This binder must solve a problem of mixed chemistry. The target, human hematopoietic prostaglandin D synthase, converts prostaglandin H2 into prostaglandin D2. The site on it combines greasy side chains, acidic and basic residues lying close together, and loop backbone with polar groups to satisfy. A helical minibinder has to bury the greasy part without stranding a charge beside its own kind. Every structure and every effect below is computed from a modelled interface, and no experiment has confirmed any of them.

Target: MQAVMGGGGFRINSPCPRSTASSGSALGGTPAQQEGPRTAAPRSSMPQYKLTYFNLRGRAEISRYLFAYSGKKYEDHRIEAADWPKIKPTIPFGKLPILEVDGVIIHQSLAMARYLAREAGLAGQTPVEQALADAIVDTIDDFMTLFPWAEKNQDVRKKAFDDILTNKAPELLKDLDTFLGDKKWLVGNSVSWADFYWDVCSTTLLSCKPDLADKYPRLLALRERVQALPAIAAWIQKRPKSVM

Starting binder: ESLLEELEKKAEEILKKLNSISEEDFNIFDIFYEIVDFAEIVENIKNEDSRKRLIRHLRKGDALFYSEDLSPEDFKAFFKEFIELVQKIKKEEQ

Backbone model:
Amino acid sequence: MQAVMGGGGFRINSPCPRSTASSGSALGGTPAQQEGPRTAAPRSSMPQYKLTYFNLRGRAEISRYLFAYSGKKYEDHRIEAADWPKIKPTIPFGKLPILEVDGVIIHQSLAMARYLAREAGLAGQTPVEQALADAIVDTIDDFMTLFPWAEKNQDVRKKAFDDILTNKAPELLKDLDTFLGDKKWLVGNSVSWADFYWDVCSTTLLSCKPDLADKYPRLLALRERVQALPAIAAWIQKRPKSVM
Amino acid sequence: ESLLEELEKKAEEILKKLNSISEEDFNIFDIFYEIVDFAEIVENIKNEDSRKRLIRHLRKGDALFYSEDLSPEDFKAFFKEFIELVQKIKKEEQ
């Protein structure tokens, strides 16, 4: 007895949707208190945040994890695909996501995520840990950038996705598994945005190939550990459904 | 030649692809890119009423795009209805 998705309603092994974000590095830090959050009187003095992206996890989801974990209020502004051509000319550098901080626009998904991670104490506790968190996030992002998200020919795109997932992903997973080793978190002694980025990206990868990480139980356990964080669990439960 | 003819031809091509692909090969996010492409063409239509009607229909595709119960049949119906709307508008503008 298992609850199954409706017949034909879900697609297994479908190529992942496009996630178009410029490259960037990220730094982690210690978050504001998330376990049993306190009333946020100091947080009422925080900047006004507005995150603009499509109604997808995609390139914005790492920032949404950071907002959820830190408890910082923000406007999660989601635009429809049909409205993008009208909106795009008003967007600096013509790409989403953007993050507005008191009206100042930050583009580049990892640049804004690093900013949020620093503000939340999720960027790493030391300069070396910050460099390590950056390196892990950049490594995962380099891999995600291999996918031809913008390729319109379905056969070419599917073949490329299958090749990358079959022939390239195992190398990344092996290296990440070795780097994680027996540690609880990828970097340092507490969660950082590197752990969040692993969960965000692997969620999309596993939607494309559900058995992708079967050989790497420690990486799968890391996913579960991130998803079990109370603020992240609550966010996952309430967020709009998205295949990427 | 006309933007309306371009929309109709493009939608018919997508509908043919949807009819020919297997369930396993269906990628919901191909539809996302197609909706953006359609919206780009529609924004260049001079008749404001025609433009608004077409955008409103494209937003139905956005809603389908994010539904967890979505199937290829929903998109087939969406594109059939879009083609009918384009054809209706073509007659009205002639």
């Amino acid at each position: 007895m298992q609850a199954v998705m409706g017949g034909g309603g879900f697609r297994i092994n479908s190529p992942c949707p496009r996630s178009t974000a410029s490259s960037g590095s990220a730094l982690g830090g210690t978050p504001a208190q998330q376990e049993g959050p306190r009333t946020a009187a100091p947080r009422s003095s925080m900047p006004q945040y507005k995150l603009t992206y499509f109604n997808l996890r995609g390139r914005a989801e790492i920032s949404r994890y950071l907002f959820a974990y830190s408890g910082k209020k923000y406007e999660d502004h989601r635009i429809e695909a049909a409205d993008w051509p009208k909106i795009k000319p008003t967007i600096p550098f013509g790409k989403l996501p953007i993050l507005e901080v008191d009206g100042v626009i930050i583009h580049q998904s990892l640049a804004m995520a690093r900013y949020l991670a620093r503000e939340a104490g999720l960027a790493g506790q030391t300069p070396v840990e910050q460099a390590l968190a950056d390196a892990i996030v950049d490594t995962i992002d380099d891999f995600m950038t291999l996918f031809p998200w913008a390729e319109k020919n379905q056969d070419v795109r599917k073949k490329a996705f299958d090749d990358i997932l079959t022939n390239k992903a195992p190398e990344l997973l092996k290296d990440l598994d070795t780097f994680l080793g027996d540690k609880k978190w990828l970097v340092g002694n507490s969660v950082s945005w590197a752990d969040f980025y692993w969960d965000v990206c692997s969620t999309t990868l596993l939607s494309c190939k559900p058995d992708l990480a079967d050989k790497y139980p420690r990486l799968l356990a890391l996913r579960e550990r991130v998803q079990a964080l109370p603020a992240i669990a609550a966010w996952i439960q309430k967020r709009p459904k998205s295949v990427m | 030649e006309s933007l309306l003819e371009e929309l109709e031809k493009k939608a018919e091509e997508i509908l043919k692809k949807l009819n020919s692909i297997s369930e396993e090969d269906f990628n919901i996010f191909d539809i996302f890119y197609e909706i953006v492409d359609f919206a780009e063409i529609v924004e260049n239509i001079k008749n404001e009423d025609s433009r608004k009607r077409l955008i409103r229909h494209l937003r139905k595709g956005d809603a389908l795009f994010y539904s967890e119960d979505l199937s290829p049949e929903d998109f087939k119906a969406f594109f059939k209805e879009f083609i009918e709307l384009v054809q209706k508008i073509k007659k009205e503008e002639q």

Two binder helices do most of the work. On the first, I28, F29, F32, Y33, I35 and V36 supply mainly hydrophobic contact, while D30 and D37 pair with target R157 and K152. On the second, R59 faces target E80 and D83, and D62 bonds to the backbone at target A81 and A82. This design is the first reference.

## R59H + D62H

Both mutations fall on the binder's second contact helix. In the reference, R59 forms salt bridges with target E80 and D83, though target K86 is also near. D62 hydrogen-bonds to the backbone of target A81 and A82, despite lying close to the acid E80. The double mutant is computed to be unfavorable, and the reference stands. Its pose is too uncertain to read new contacts. Histidine is mostly uncharged near neutral pH, so it probably replaces neither the arginine's positive charge nor the aspartate's negative one.

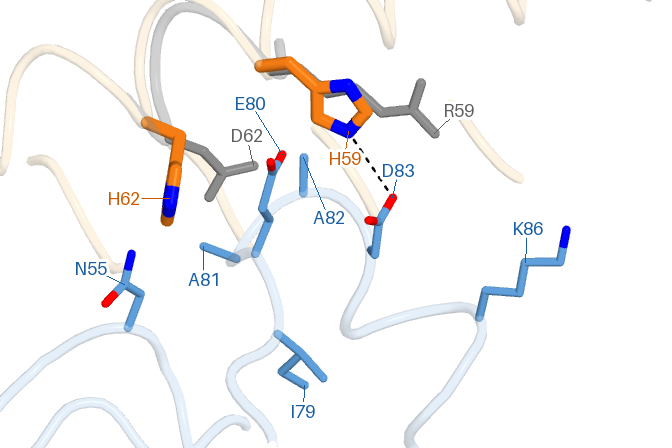
R59H and D62H beside target E80, A81, A82 and D83, with the old side chains in gray, the new ones in orange and the target's residues in blue. The close-ups each come from a single predicted structure, whose polar contacts are dashed; only those that persist from model to model count as bonds in the text.

## R59V + E68I

R59 again starts from its salt bridges to target E80 and D83; E68, in a binder loop, lies against target K241. Predicted affinity falls, and the reference is kept. The model doesn't place this mutant reliably enough to list contacts. A likely reason is that valine and isoleucine carry no charge, leaving the target's acids and K241 without their partners.

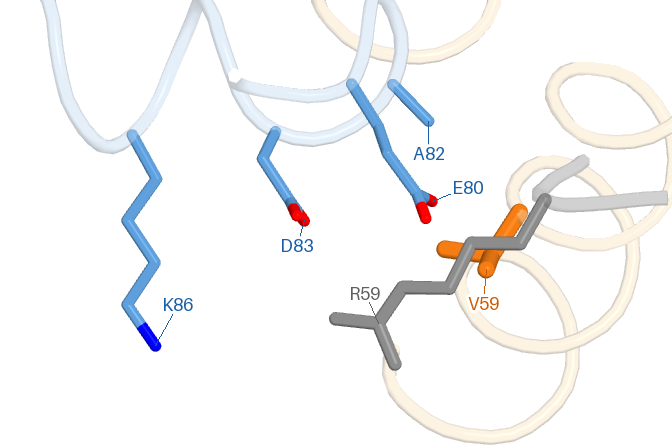
R59V beside target E80, A82, D83 and K86.

## E23Y + R59E

E23 sits in a binder loop with no lasting target contact, while R59 holds its salt bridges to target E80 and D83. This mutant is expected to be a weaker binder, so the reference doesn't change. No trustworthy set of new contacts emerges. The R59E half probably hurts, since it turns a positive charge negative in front of two target acids, but the pair was not separated.

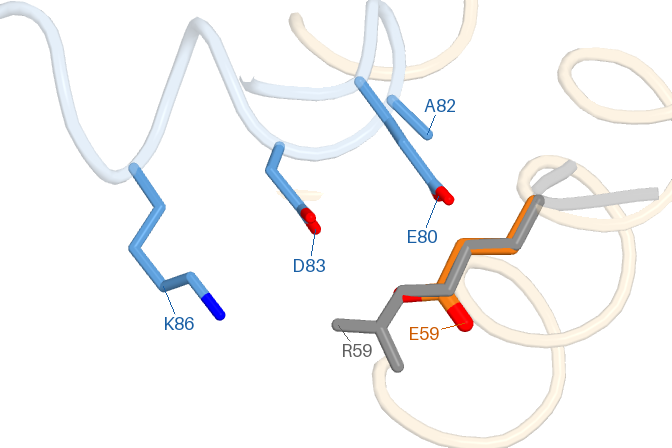
R59E beside target E80, A82, D83 and K86.

## F65L

F65 is on the second contact helix but makes no steady contact with the target. The single mutation F65L is predicted to be advantageous, and the mutant becomes the reference. L65 makes no steady contact either, although the modelled pose moves. The contacts don't explain the gain.

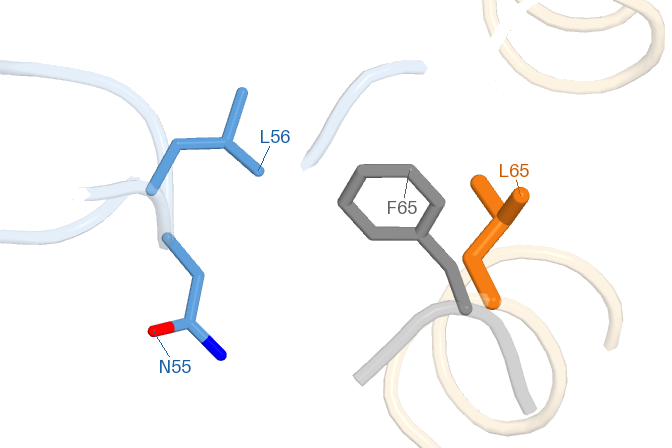
F65L beside target N55 and L56.

## Y33L

In the new reference, Y33 lies against target M1 and A150, and its side chain hydrogen-bonds to the backbone of W149. With leucine there instead, predicted affinity rises, and Y33L is carried forward. L33 makes only light contact with W149. Elsewhere, F32 reaches target L56 and D37 settles against K152, while Y66 loses L56 and E68 loses its salt bridge to K241. This exchange of contacts does not clearly account for the improvement.

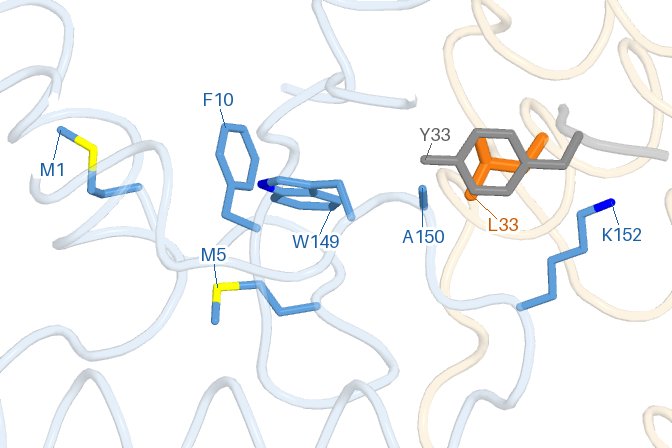
Y33L beside target M1, F10, W149 and A150.

## E40V + R59N

E40 rests on target P85, and R59 is still paired with target E80 and D83. The double mutant is computed to be strongly unfavorable; the reference stays. Its interface can't be read with confidence. Asparagine is neutral, so the salt bridges to both acids are probably lost, though E40V may share the blame.

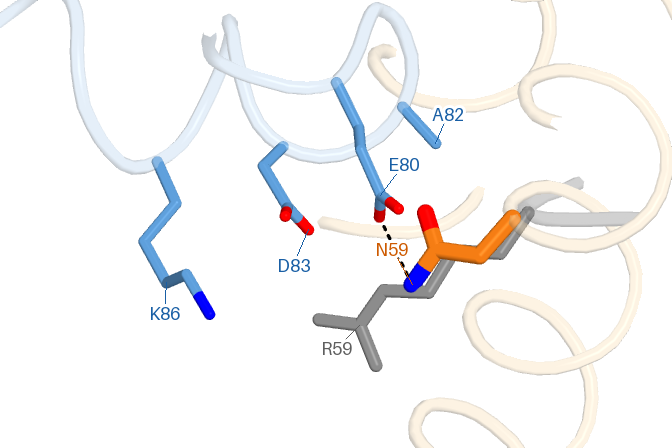
R59N beside target E80, A82, D83 and K86.

## F32W + I35L + A39G + R59V

F32 covers target F54, L56 and A81. I35 sits on A81 and A82, A39 on A82 and P85, and R59 pairs with E80 and D83. Predicted affinity drops sharply, and the mutant is set aside. W32 keeps the old contacts of F32 and adds target F10, but L35 and G39 touch their former partners only lightly. V59 leans on E80 without a salt bridge, and D37 no longer lies against K152. The uncharged valine is one probable cause among four mutations.

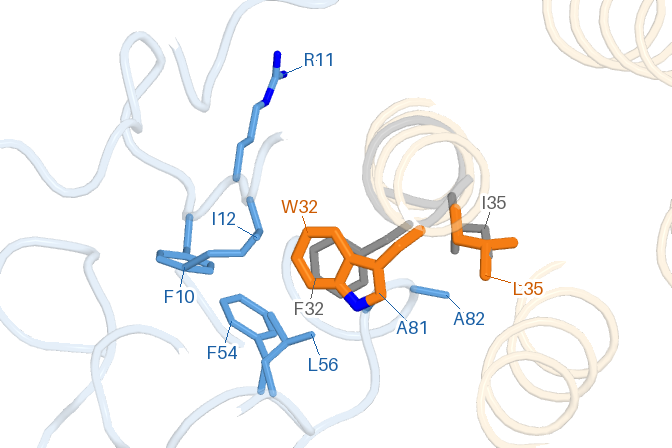
F32W and I35L beside target F10, F54, L56, A81 and A82.

## F26H + N27F + E40Q + E43V

F26 has no steady target contact, N27 grazes R157, E40 rests on P85, and E43 lightly meets P85 and K86. Together the four mutations are predicted to be damaging, and the reference is unchanged. H26 still finds no partner, F27 grazes Q154 instead of R157, and Q40 stays on P85. V43 keeps slight contact with P85 but not K86, and D37 again loses its contact with K152. The loss at K86 fits valine's lack of charge, but no single mutation can be held responsible.

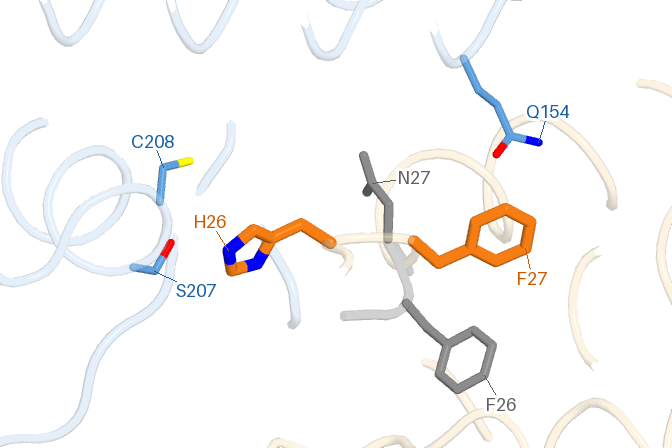
F26H and N27F beside target Q154, S207 and C208, with the old binder laid onto the new pose.

## F29V

F29, on the first contact helix, lies against target M244. The single mutation F29V is expected to give a weaker binder, so phenylalanine stays. V29 contacts target F10 instead, in a shifted pose. Valine is smaller and lacks the aromatic ring, so it probably covers less of this greasy surface.

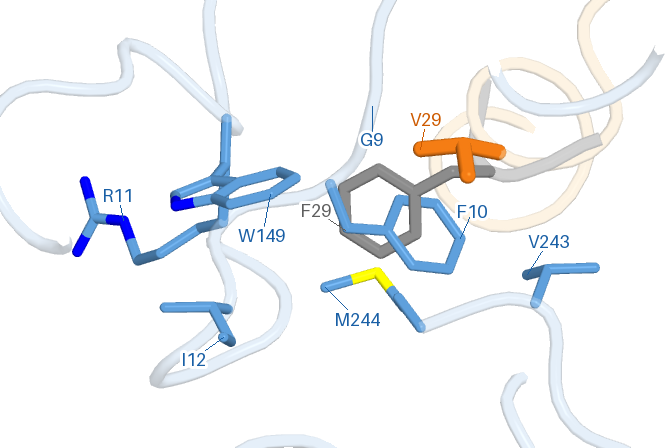
F29V beside target F10, W149, V243 and M244.

## I28L + D37E + L58H + D62Y

I28 covers target V243, D37 has a salt bridge to K152, L58 lightly meets A82, and D62 bonds to the backbone of A81 and A82. The combination is computed to be highly unfavorable, and the reference remains. The pose is too unsure to show what the new residues do. I28L and D37E are mild changes in kind, whereas D62Y swaps a compact acid for a bulky neutral ring, which may be the harder one to absorb.

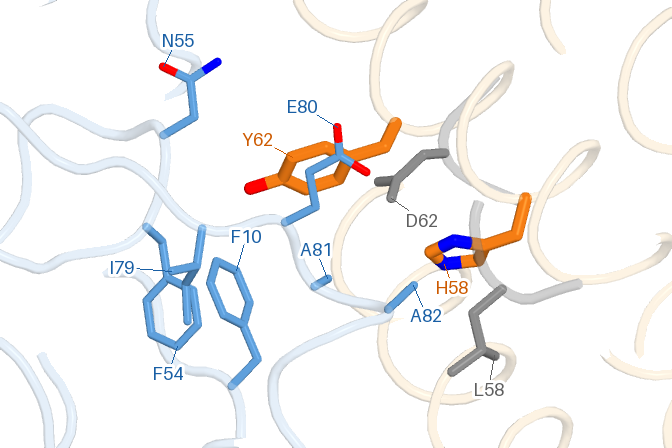
L58H and D62Y beside target F10, E80, A81 and A82.

## I28P + F29W

These neighbors begin with I28 against target V243 and F29 against M244. For the double mutant, predicted affinity increases, and it becomes the reference. P28 keeps V243. W29 keeps M244, adds R157, and hydrogen-bonds through its side chain to the backbone of W149. D25 also gains a hydrogen bond from its own backbone to target Q154. Tryptophan offers both a large aromatic surface and a polar ring nitrogen, which plausibly suits this mixed spot, but the share due to I28P is unknown.

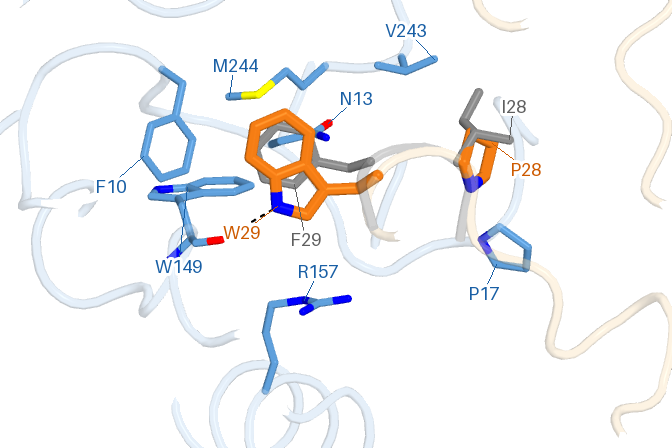
I28P and F29W beside target F10, W149, R157, V243 and M244.

## E24V + F32Q + E43L + I55V

E24 grazes target R18, F32 covers F54, L56 and A81, E43 lies along K86, and I55 lightly touches A82 and D83. This mutant is predicted to be severely damaging, and the reference holds. V24 and V55 have no steady contact, L43 moves to P85, and Q32 only brushes L56 and A81. P28 also loses V243, and W29 loses R157. Polar glutamine is probably a poor replacement for phenylalanine on a greasy patch, though the other mutations may contribute.

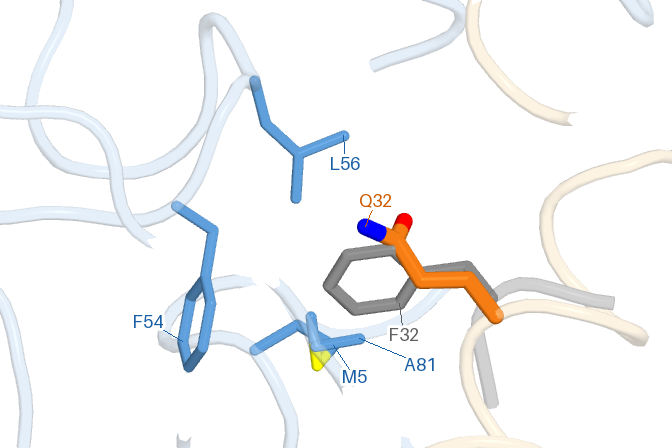
F32Q beside target M5, F54, L56 and A81.

## N27S + I35A + A39V + Y66G

N27 touches target P17, I35 sits on A81 and A82, A39 fits against A82 and P85, and Y66 lies against N55. With all four changed, predicted affinity falls steeply; none is carried forward. The resulting interface is not defined well enough to describe. I35A and Y66G strip away much of the side chain at two contact points, a likely but unseparated cause.

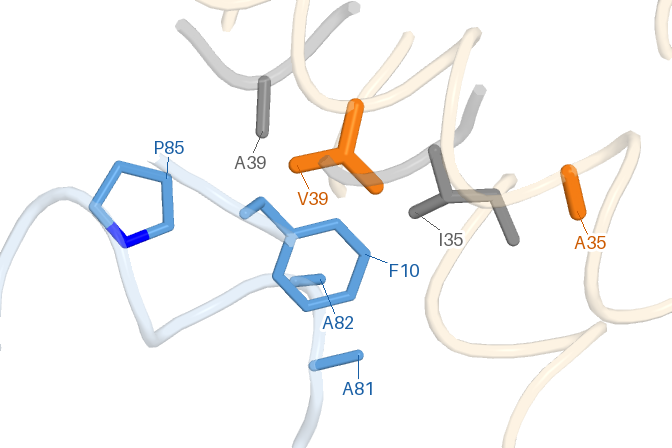
I35A and A39V beside target F10, A81, A82 and P85.

## F32V + E68R

F32 still covers target F54, L56 and A81, while E68 lightly meets K241. The pair is expected to be a far weaker binder, and the reference stays. V32 leaves all three partners for slight contact with F10, I12 and V243, and R68 still only grazes K241. R59 gains contact with E80, but the backbone hydrogen bond from D25 to Q154 disappears. Valine is probably too small to cover what phenylalanine covers, although E68R also sets a positive charge near a lysine.

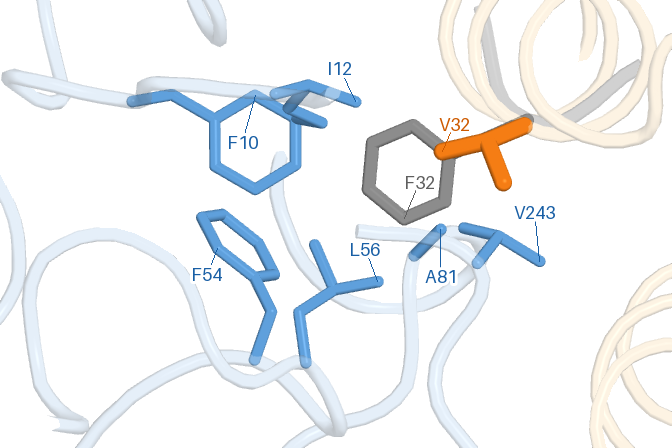
F32V beside target F10, F54, L56, A81 and V243.

## I21Q + Y66N

I21 is in a binder loop without steady target contact, and Y66 lies against target N55. The double mutant is computed to be favorable and becomes the reference. Q21 still has no steady contact. N66 stays against N55 and now hydrogen-bonds to it. Two polar amide side chains can pair well, which may explain part of the gain; what I21Q adds is unclear.

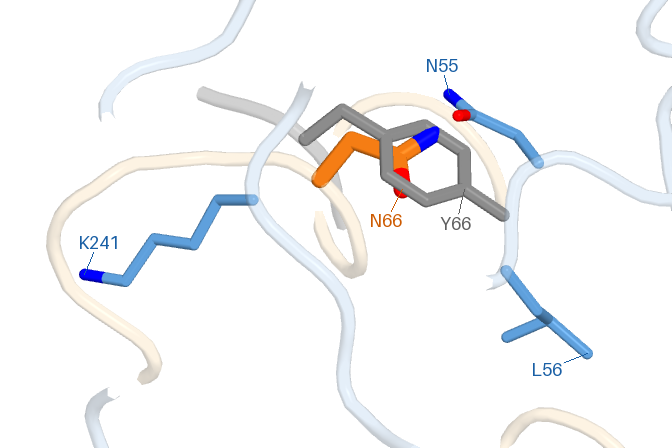
Y66N beside target N55, L56 and K241.

## L33Y + E40Q

L33 makes light contact with target W149, E151 and R157, and E40 rests on P85. Changing both is predicted to be strongly damaging, so the reference is retained. Y33 lies against W149 and A150 and hydrogen-bonds to the backbone of both, while Q40 stays on P85. W29, however, loses R157. The added contacts at Y33 run against the outcome, and nothing in the interface settles why.

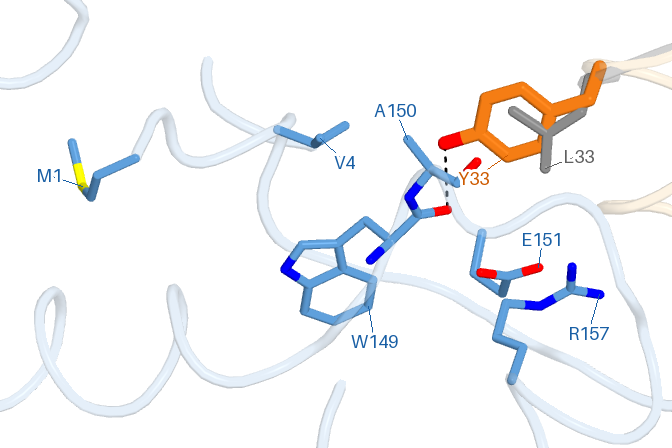
L33Y beside target M1, W149, A150, E151 and R157.

## N27D + I55K + R59K + D62E

N27 has no steady contact, and I55 only grazes target A82 and D83. R59 lies on E80 and pairs with D83, and D62 bonds to the backbone of A81 and A82. The four mutations together are computed to be favorable, and this mutant becomes the reference. D27 forms a salt bridge with R157. K59 pairs with both E80 and D83, K55 adds slight contact with K86, and E62 keeps its backbone bond at A81 but not A82. L65 reaches V243 and E68 settles on K241, while F32 loses F54 and I35 loses A81 and A82. The opposite charges of D27 and R157 offer a plausible reason, not an isolated one.

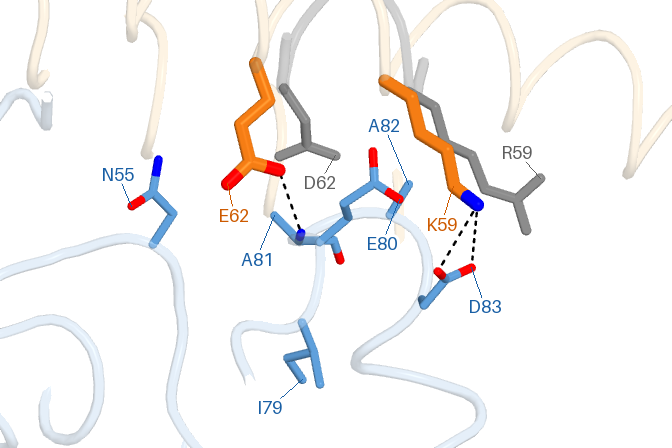
R59K and D62E beside target E80, A81, A82 and D83.

## E62I

E62 lies against target E80, and its side chain hydrogen-bonds to the backbone of A81. The single mutation E62I is expected to make a much weaker binder, and glutamate stays. I62 only grazes E80 and A81, and K59 loses its salt bridge to E80. Isoleucine has no polar group in its side chain, so it can't replace the lost hydrogen bond, which is the likely cause.

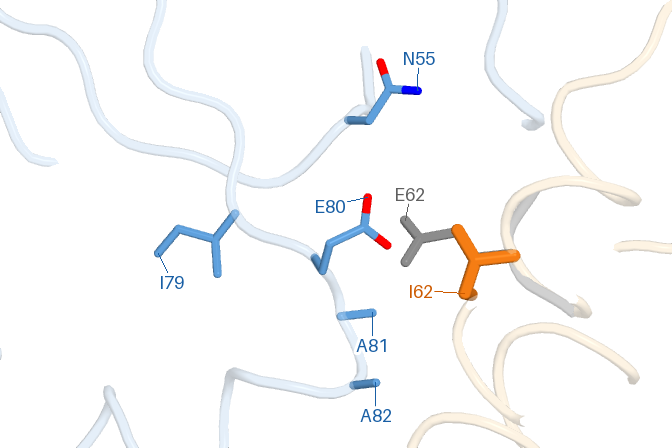
E62I beside target I79, E80, A81 and A82.

## The final design

The best design overall is the mutant that adds N27D, I55K, R59K and D62E to the earlier gains F65L, Y33L, I28P + F29W and I21Q + Y66N. It is predicted to bind far more strongly than the starting binder, through a confidently modelled interface.

Final binder: ESLLEELEKKAEEILKKLNSQSEEDFDPWDIFLEIVDFAEIVENIKNEDSRKRLKRHLKKGEALLNSEDLSPEDFKAFFKEFIELVQKIKKEEQ

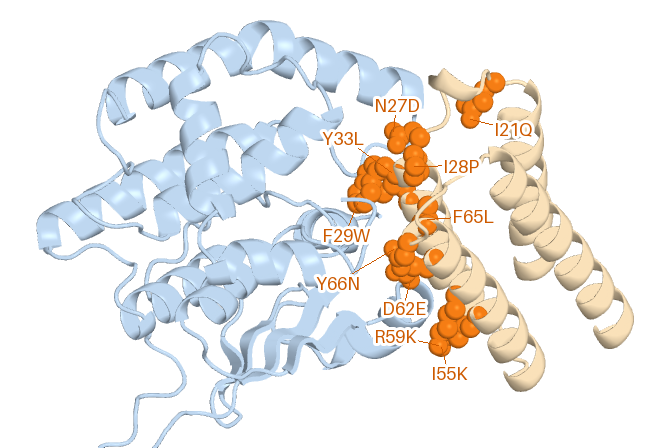
The whole final complex, with the target in pale blue, the binder in pale orange, and the side chains that differ from the start as orange spheres.

## What this target wants

The predictions favor an acid at binder position 62, to bond with the backbone at target A81. Isoleucine fails there on its own, and histidine and tyrosine fail in combinations. Position 59 seems to need a positive charge for target E80 and D83: arginine and lysine both serve, while neutral or acidic replacements appear only in losing mutants, always with other mutations.

On the first contact helix, position 29 favors a large aromatic. Valine alone is unfavorable, and tryptophan improves the prediction alongside I28P. Position 32 appears to want phenylalanine over target L56 and A81, since valine, glutamine and even tryptophan occur only in losing combinations. Leucine is favored at 33, although the contacts don't say why, and at 65, where it eventually meets V243.

Around this core, the predictions favor acids facing the target's basic residues: D27 and D30 toward R157, D37 toward K152, E43 near K86 and E68 near K241. N66 suits target N55. These supporting roles are less certain, because changes there were never tested alone. The main things to avoid are a lost charge opposite E80 and D83, a greasy side chain at 62, and a small or polar one where an aromatic covers the hydrophobic patch.